# Designing a nanobody against ribosomal protein bL25

The target is large ribosomal subunit protein bL25.

Target sequence: MFKFKAEVRKEHGKGASRRLRHAGQFPAIIYGGTEPAISVVLDHNQIFNIQEKPEFYSEVLTIEVDGKAVKAKVQAVQRHPFKPKLVHMDFVRV

Starting nanobody, numbered sequentially along the chain: QVQLVESGGGLVQAGGSLRLSCAASGRTDSIYIMGWFRQAPGKERDIVAAIEWDDGDTYYADSVKGRFTISRDNAKNTVYLQMNSLKPEDTAVYYCNADYDGGVYYGPYSSWGQGTQVTVSS

Structure prediction before any mutation:
């Protein structure tokens, strides 16, 4: 079972996304179910390492957002086309 | 949406040069990466070159390194492919591609131009 922390994202836009990625982070979003979508920030190297296991993309994940657990699955991933980097992820609540 | 318009293709003899252009219009503030792909008859569409929009880092396929140069003009929202020392094997339809930043833009991650034909005669 995969469990990791996410921070609620405070700044949006092109400059904010660039700064996150230069700081070793990347933006993501959690949506679906009855609650509003949550824009979050993830640690790049942590997620990159655990997502090397194929089960990351098929199993239900536990995402801790501000101390609260969210059960979700990966809905989409955006990868950099010529660098080994994650650009963005979508998670759908289960 | 971003619209992509390619130009600069044509017929050229082996050893010659061409310069392709791709002008982007619309929501260009969401562009993350632009690049060129090519598709020869009966083959899959393959990456040729790409450039990060803000940071300027580039990528080239091995088959074109040293012969092709990708560049951009931020003021014109335009990407270029300078193709030198052309070979018959470079004959293909060349497509411009733009990838959008998923952290900025909600929607499909990329757009494609309609393509421009490059034909290199021996």
């Amino acid at each position: 079972m995969f469990k990791f922390k996410a921070e609620v994202r405070k700044e949006h836009g092109k400059g904010a996304s660039r700064r996150l990625r230069h700081a070793g982070q990347f933006p993501a979003i959690i949506y679906g179910g009855t609650e509003p979508a949550i824009s979050v920030v993830l640690d790049h190297n942590q997620i990159f390492n655990i997502q090397e296991k194929p089960e990351f993309y098929s199993e239900v994940l536990t995402i801790e957002v501000d101390g609260k657990a969210v059960k979700a699955k990966v809905q989409a991933v955006q990868r950099h086309p010529f660098k080994p980097k994650l650009v963005h992820m979508d998670f759908v609540r289960v | 949406q971003v619209q992509l318009v390619e130009s600069g293709g044509g017929l050229v003899q082996a050893g010659g040069s061409l310069r392709l252009s791709c002008a982007a219009s619309g929501r260009t503030d969401s562009i993350y990466i632009m690049g060129w792909f090519r598709q020869a008859p009966g083959k899959e569409r393959d990456i040729v070159a790409a450039i990060e929009w803000d940071d300027g880092d580039t990528y080239y396929a091995d088959s074109v390194k040293g012969r092709f140069t990708i560049s951009r003009d931020n003021a014109k929202n335009t990407v270029y492919l300078q193709m030198n020392s052309l070979k018959p094997e470079d004959t293909a339809v060349y497509y411009c591609n733009a990838d959008y930043d998923g952290g900025v833009y909600y929607g499909p991650y990329s757009s494609w131009g309609q393509g421009t034909q490059v034909t290199v005669s021996s």

All structures and binding outcomes here are predictions, and none has been tested by experiment.

Mutant 1. With D57N/G103E, the nanobody is predicted to bind more weakly than the starting design. In CDR2, D57 forms a salt bridge with the target's K83, whereas neutral asparagine only grazes F82 and K83. In CDR3, G103 hydrogen-bonds through its backbone to the target's R9. Glutamate instead makes a salt bridge with R9, hydrogen-bonds to H12 and rests against S17 and P27, while neighbouring G102 loses its bond to the target's H88. The new contacts apparently do not repay the losses, and the start remains our working design.

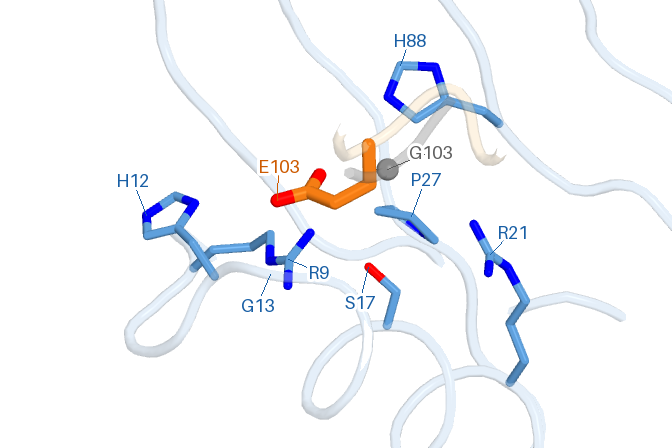
G103E beside the target's R9, H12, S17 and P27, with the old side chain gray, the new one orange and target residues blue. In every panel, a dashed line is a polar contact in that particular model; a bond that most other predictions lack is treated as absent in the text.

Mutant 2. A50K/D99E is predicted to bind more tightly. A50, in CDR2, lies against the target's F82, and the longer lysine reaches P81 as well. Lysine's hydrocarbon stem can cover such nonpolar rings, which may be the benefit. Position 99, in CDR3, only brushes P81 with either acid. Elsewhere, the binder's D54 settles against R18 and its I33 leaves H80. We cannot divide the credit between the mutations, and both enter the working design.

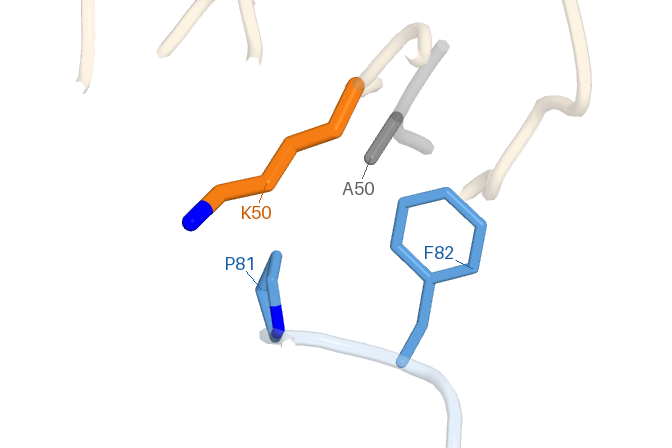
A50K beside the target's P81 and F82.

Mutant 3. For Y100R/G102F, we get weaker predicted binding. Position 100 in CDR3 keeps its backbone hydrogen bond to the target's Q78. Where G102 makes only marginal contact, phenylalanine lies against Q78 and H88 and adds a backbone bond to Q78. These contacts look favorable, so they do not explain the result. An arginine near so basic a surface could be the cost, but that is a guess. We keep neither mutation.

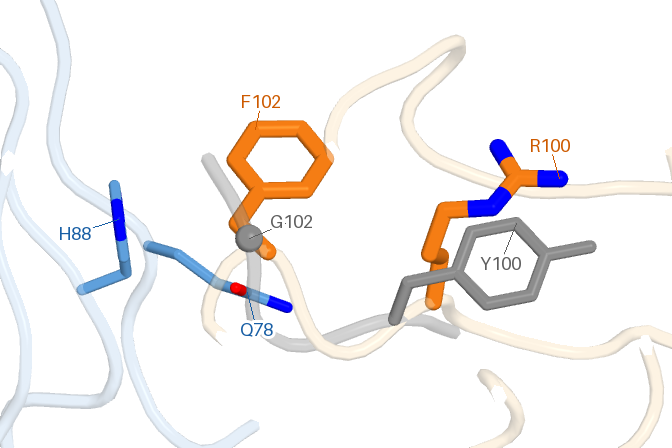
G102F and Y100R, with the target's Q78 and H88.

Mutant 4. D57N/G103R is predicted to bind far more weakly. In the working design, D57 pairs with the target's K83, and the backbone of G103 now bonds to Q78. The mutant has no reliable placement on the target, so we cannot read its new contacts. Removing an acid and adding a bulky base plausibly both work against binding a patch rich in lysine and arginine.

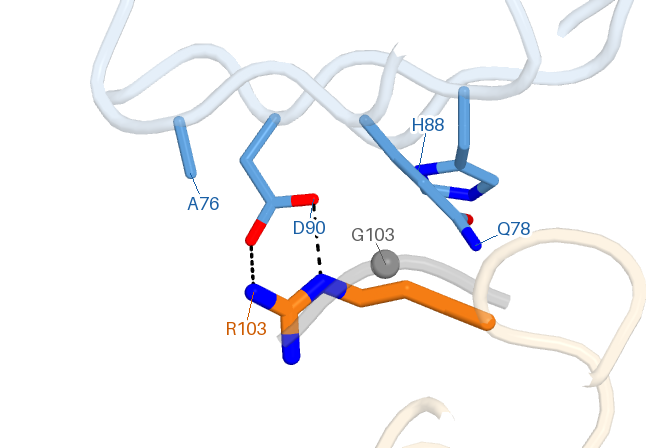
G103R with the target's A76, Q78, H88 and D90.

Mutant 5. When we make D29Y/G103R, predicted binding is again much weaker. D29, in CDR1, is only at the edge of the target's K14, and this time the binder's D57 is intact, yet no dependable complex emerges. Arginine at 103 is common to both of these mutants, which makes it the likelier cause, although each also gives up an acid. The working design stands.

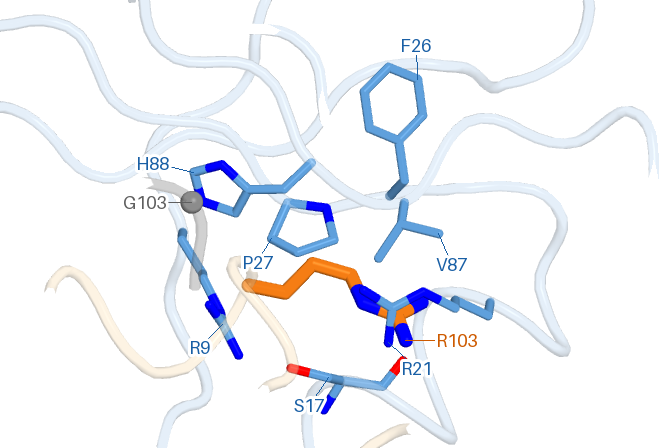
G103R, with the mutant laid onto the earlier design's pose, near the target's R9, S17, R21 and P27.

Mutant 6. G102W is predicted to bind more tightly. Glycine scarcely meets the target's Q78 and H88, but tryptophan spreads over A76, V77, Q78 and H88, all strand residues, and its backbone hydrogen-bonds to Q78. The binder's Y109 gives up its own contact with Q78. Because this is a single mutation, we can credit it directly, and the likely reason is that the broad ring buries surface that glycine leaves uncovered. W102 joins the working design.

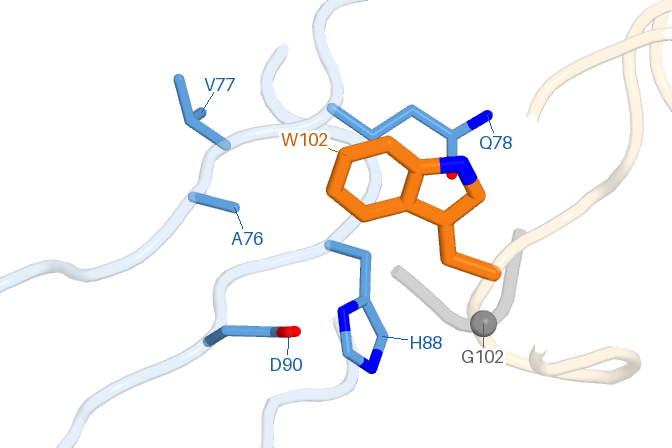
G102W with the target's A76, V77, Q78, H88 and D90.

Mutant 7. T58S/Y100F leaves predicted binding about the same. Position 58, in CDR2, only skims the target's F82 as threonine or serine. Phenylalanine at 100 keeps the backbone bond to Q78, so the tyrosine hydroxyl seems dispensable. The binder's D55 loses a hydrogen bond to H22, with no evident net cost. We carry neither change forward.

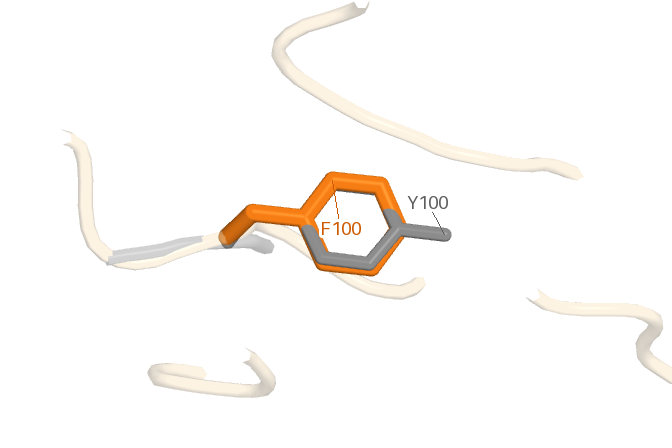
Y100F, with no target residue close enough to be drawn.

Mutant 8. Y32L/E52D is also predicted to bind about as tightly as the working design. In CDR1, Y32 rests on the target's H80 and V87, while leucine reaches only V87. In CDR2, the shorter aspartate at 52 keeps the hydrogen bond to H80 and the salt bridge with K83, but no longer lies against H80. The binder's I33 moves in on H80 and its D29 on K14. Nearby, D54 and D55 lose their salt bridges to K14 and R18, and D54 takes over the bond to H22. These shifts seem to cancel, and the working design is unchanged.

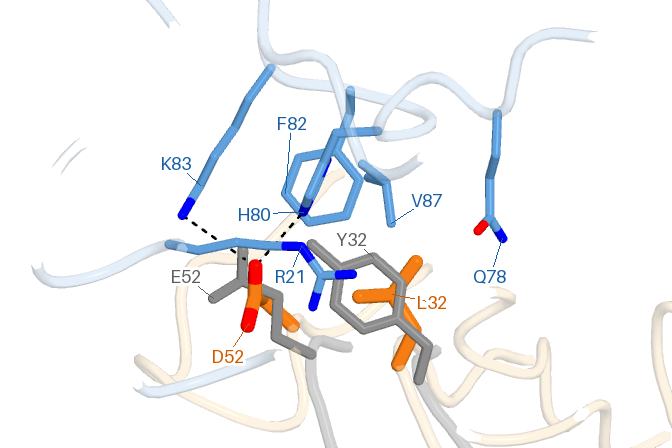
E52D and Y32L near the target's H80, F82, K83 and V87.

Mutant 9. The pair D101Y/G103N is predicted to bind far more weakly. In the working design, D101 of CDR3 forms a salt bridge with R21 on the target's helix, and the backbone of G103 now bonds to R9 and S17. Tyrosine cannot supply that negative charge, and asparagine has less backbone freedom than glycine. Either could matter, but the mutant's position is too uncertain for contacts to tell us. We drop both.

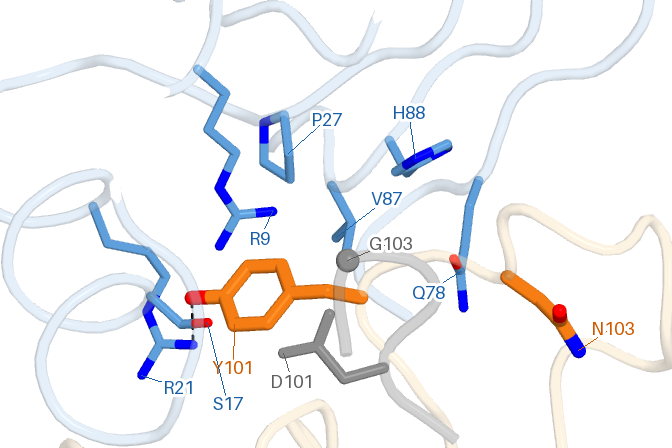
D101Y and G103N near the target's R9, S17, R21 and Q78.

Mutant 10. E52D on its own makes little difference to predicted binding. Aspartate preserves the hydrogen bond to the target's H80, but loses the packing against it and, this time, the salt bridge with K83. The binder's D55 turns to K83 and leaves R18 and H22, while D54 releases K14. The CDR2 acids appear able to rearrange among the target's basic residues at little cost. We stay with E52.

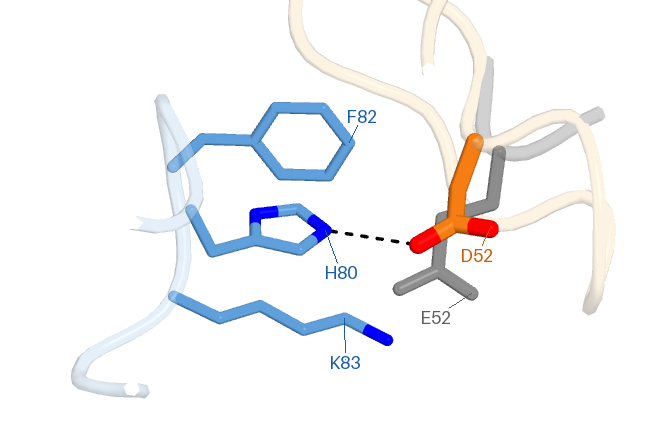
E52D beside the target's H80, F82 and K83.

Mutant 11. With K50A/E52L, predicted binding becomes much weaker. The working design uses K50 to cover the target's P81 and F82, and E52 to engage H80 and K83, whereas the mutant finds no trustworthy arrangement. The starting design had alanine at 50 and still formed an interface, so suspicion falls on leucine, which can offer neither a side-chain hydrogen bond nor a charge. The pair does not prove this, and we keep K50 and E52.

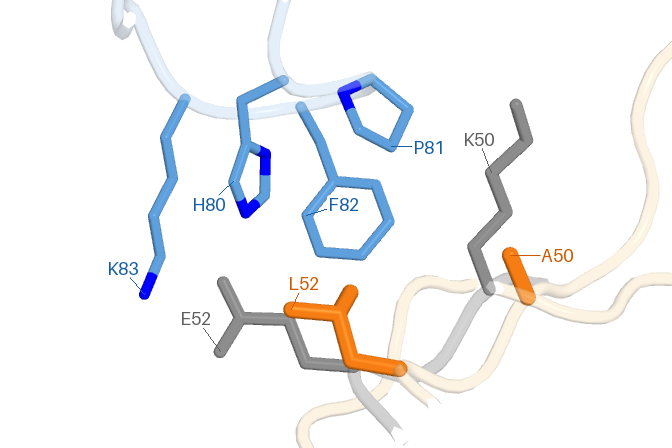
E52L and K50A with the target's H80, P81, F82 and K83.

Mutant 12. D55E/T58A is predicted to bind more tightly. Glutamate at 55 has the same partners as aspartate, a salt bridge with the target's R18 and a hydrogen bond to H22. Alanine at 58 remains on the fringe of F82. The longer acid may reach the helix more comfortably, but the contacts show no change that accounts for the gain, and neither mutation is tested alone. Both go into the working design.

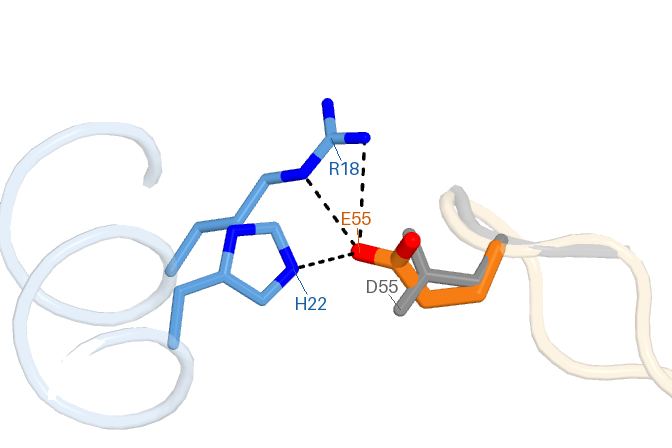
D55E beside the target's R18 and H22.

Mutant 13. Y32F/G103N is predicted to bind much more weakly. Phenylalanine at 32 retains the contacts with the target's H80 and V87. Asparagine at 103 still hydrogen-bonds to R9 and S17 and also touches P27, but the glycine's backbone bonds are gone. We might infer that the loop needs glycine's small size or flexibility here, though Y32F could contribute. Keeping the same partners evidently need not preserve the fit, and we set this mutant aside.

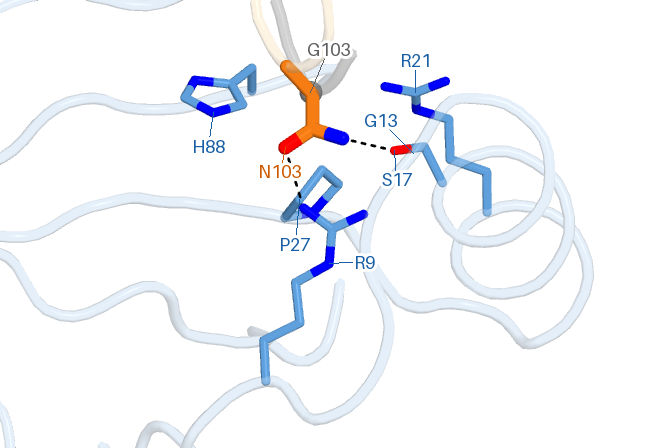
G103N near the target's R9, G13, S17 and P27.

Mutant 14. For E99R, the prediction is far weaker binding. E99 hardly reaches the target's P81, yet with arginine there is no credible bound arrangement. That faint contact cannot explain so large an effect. Reversing the charge may repel the basic target or disturb the shape of CDR3, and either would fit with both aspartate and glutamate being accepted here. E99 stays.

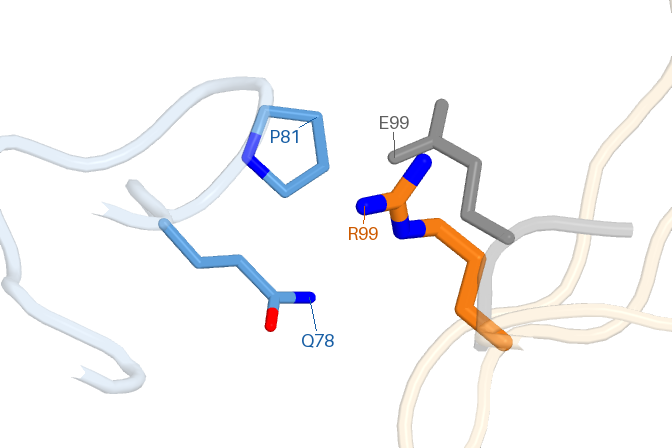
E99R with the target's Q78 and P81.

Mutant 15. Y59F/G103Y is predicted to bind far more weakly. In CDR2, phenylalanine at 59 lies against the target's F82 just as tyrosine does. Tyrosine at 103 hydrogen-bonds to R9 and H12 and presses against them and P27, replacing the glycine's backbone bonds to R9 and S17. The salt bridge with R18 also passes from the binder's E55 to D54. As before, a side chain at 103 makes new contacts in a mutant that fares worse, which suggests that it unsettles the loop. We keep neither mutation.

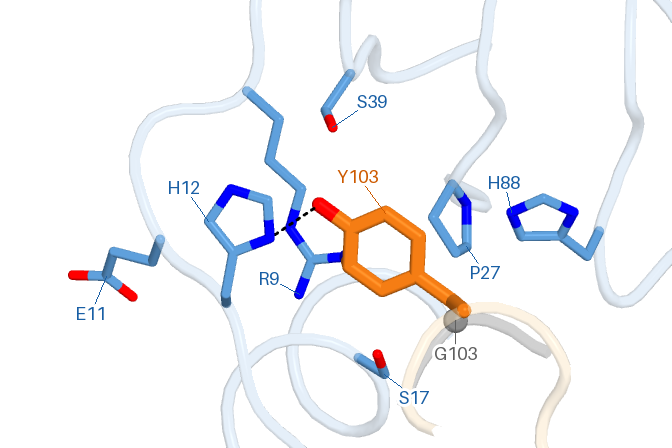
G103Y near the target's R9, H12, S17 and P27.

Mutant 16. D101Y by itself gives much weaker predicted binding. The acid that pairs with the target's R21 is gone, and the complex can no longer be modelled with confidence. This mutation alone could therefore account for the result of mutant 9. Lost charge, added bulk or both may be responsible, and we retain D101.

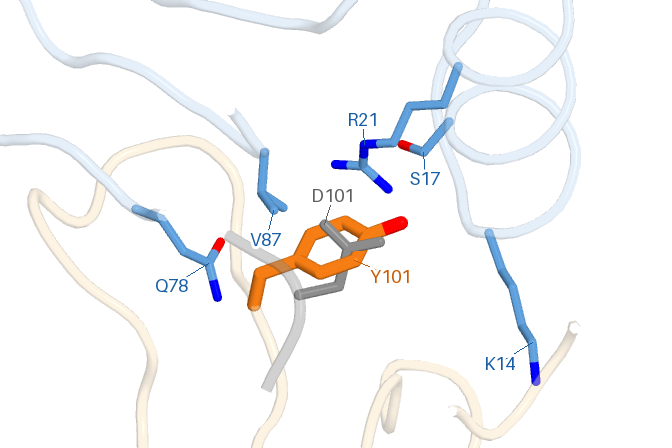
D101Y, with the mutant laid onto the earlier design's pose, near the target's S17, R21, Q78 and V87.

Mutant 17. D101E is predicted to bind far more weakly as well. Glutamate keeps the salt bridge with the target's R21 and adds contact with V87, but the binder's G103 loses its backbone bonds to R9 and S17. The binder's D54 pairs with R18 and R21, while E55 loses R18. Charge alone is therefore not enough at 101. The extra carbon probably displaces the loop, so we keep aspartate.

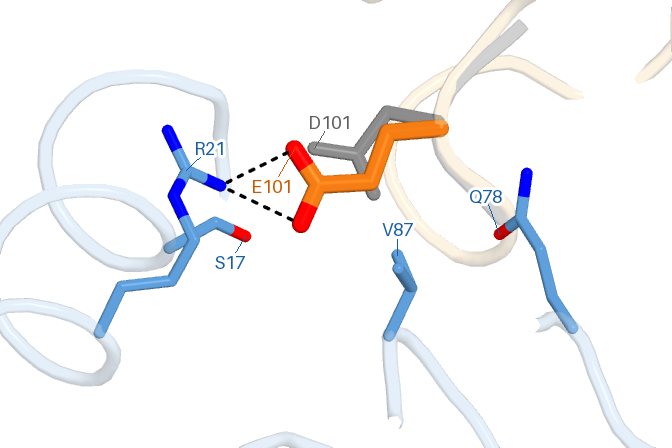
D101E with the target's S17, R21, Q78 and V87.

The best design overall is mutant 12, which carries A50K/D55E/T58A/D99E/G102W. It is predicted to bind far more tightly than the start, with a confidently modelled interface.

Final sequence: QVQLVESGGGLVQAGGSLRLSCAASGRTDSIYIMGWFRQAPGKERDIVAKIEWDEGDAYYADSVKGRFTISRDNAKNTVYLQMNSLKPEDTAVYYCNAEYDWGVYYGPYSSWGQGTQVTVSS

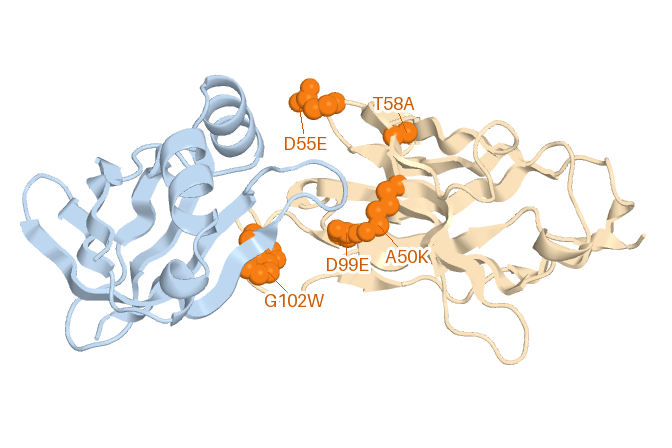
The final complex, with the target pale blue, the binder pale orange and the side chains that differ from the start as orange spheres.

So what does bL25 want from a binder? The predictions favor acids facing its basic residues. In CDR2, the binder's E52 and D57 meet K83, D54 meets K14, and E55 meets R18 and H22. Position 52 accepts either acid, but in CDR3, position 101 favors the short reach of aspartate toward R21.

The predictions also favor covering the target's exposed rings and strands. The binder's W102 lies across A76, V77, Q78 and H88, and is the one gain traced to a single mutation. Around the target's H80, P81 and F82, the binder supplies Y32, I33, the stem of K50 and Y59. CDR3 completes the interface with V104 against G13 and K14, Y106 bonded to D90, and backbone bonds from 100 and 102 to Q78 and from G103 to R9 and S17.

Finally, the predictions argue against arginine at 99, a larger residue at 101, and stripping the acids from CDR2. They also favor leaving glycine at 103: every mutant that replaces it is predicted to bind more weakly, although each carries a second mutation.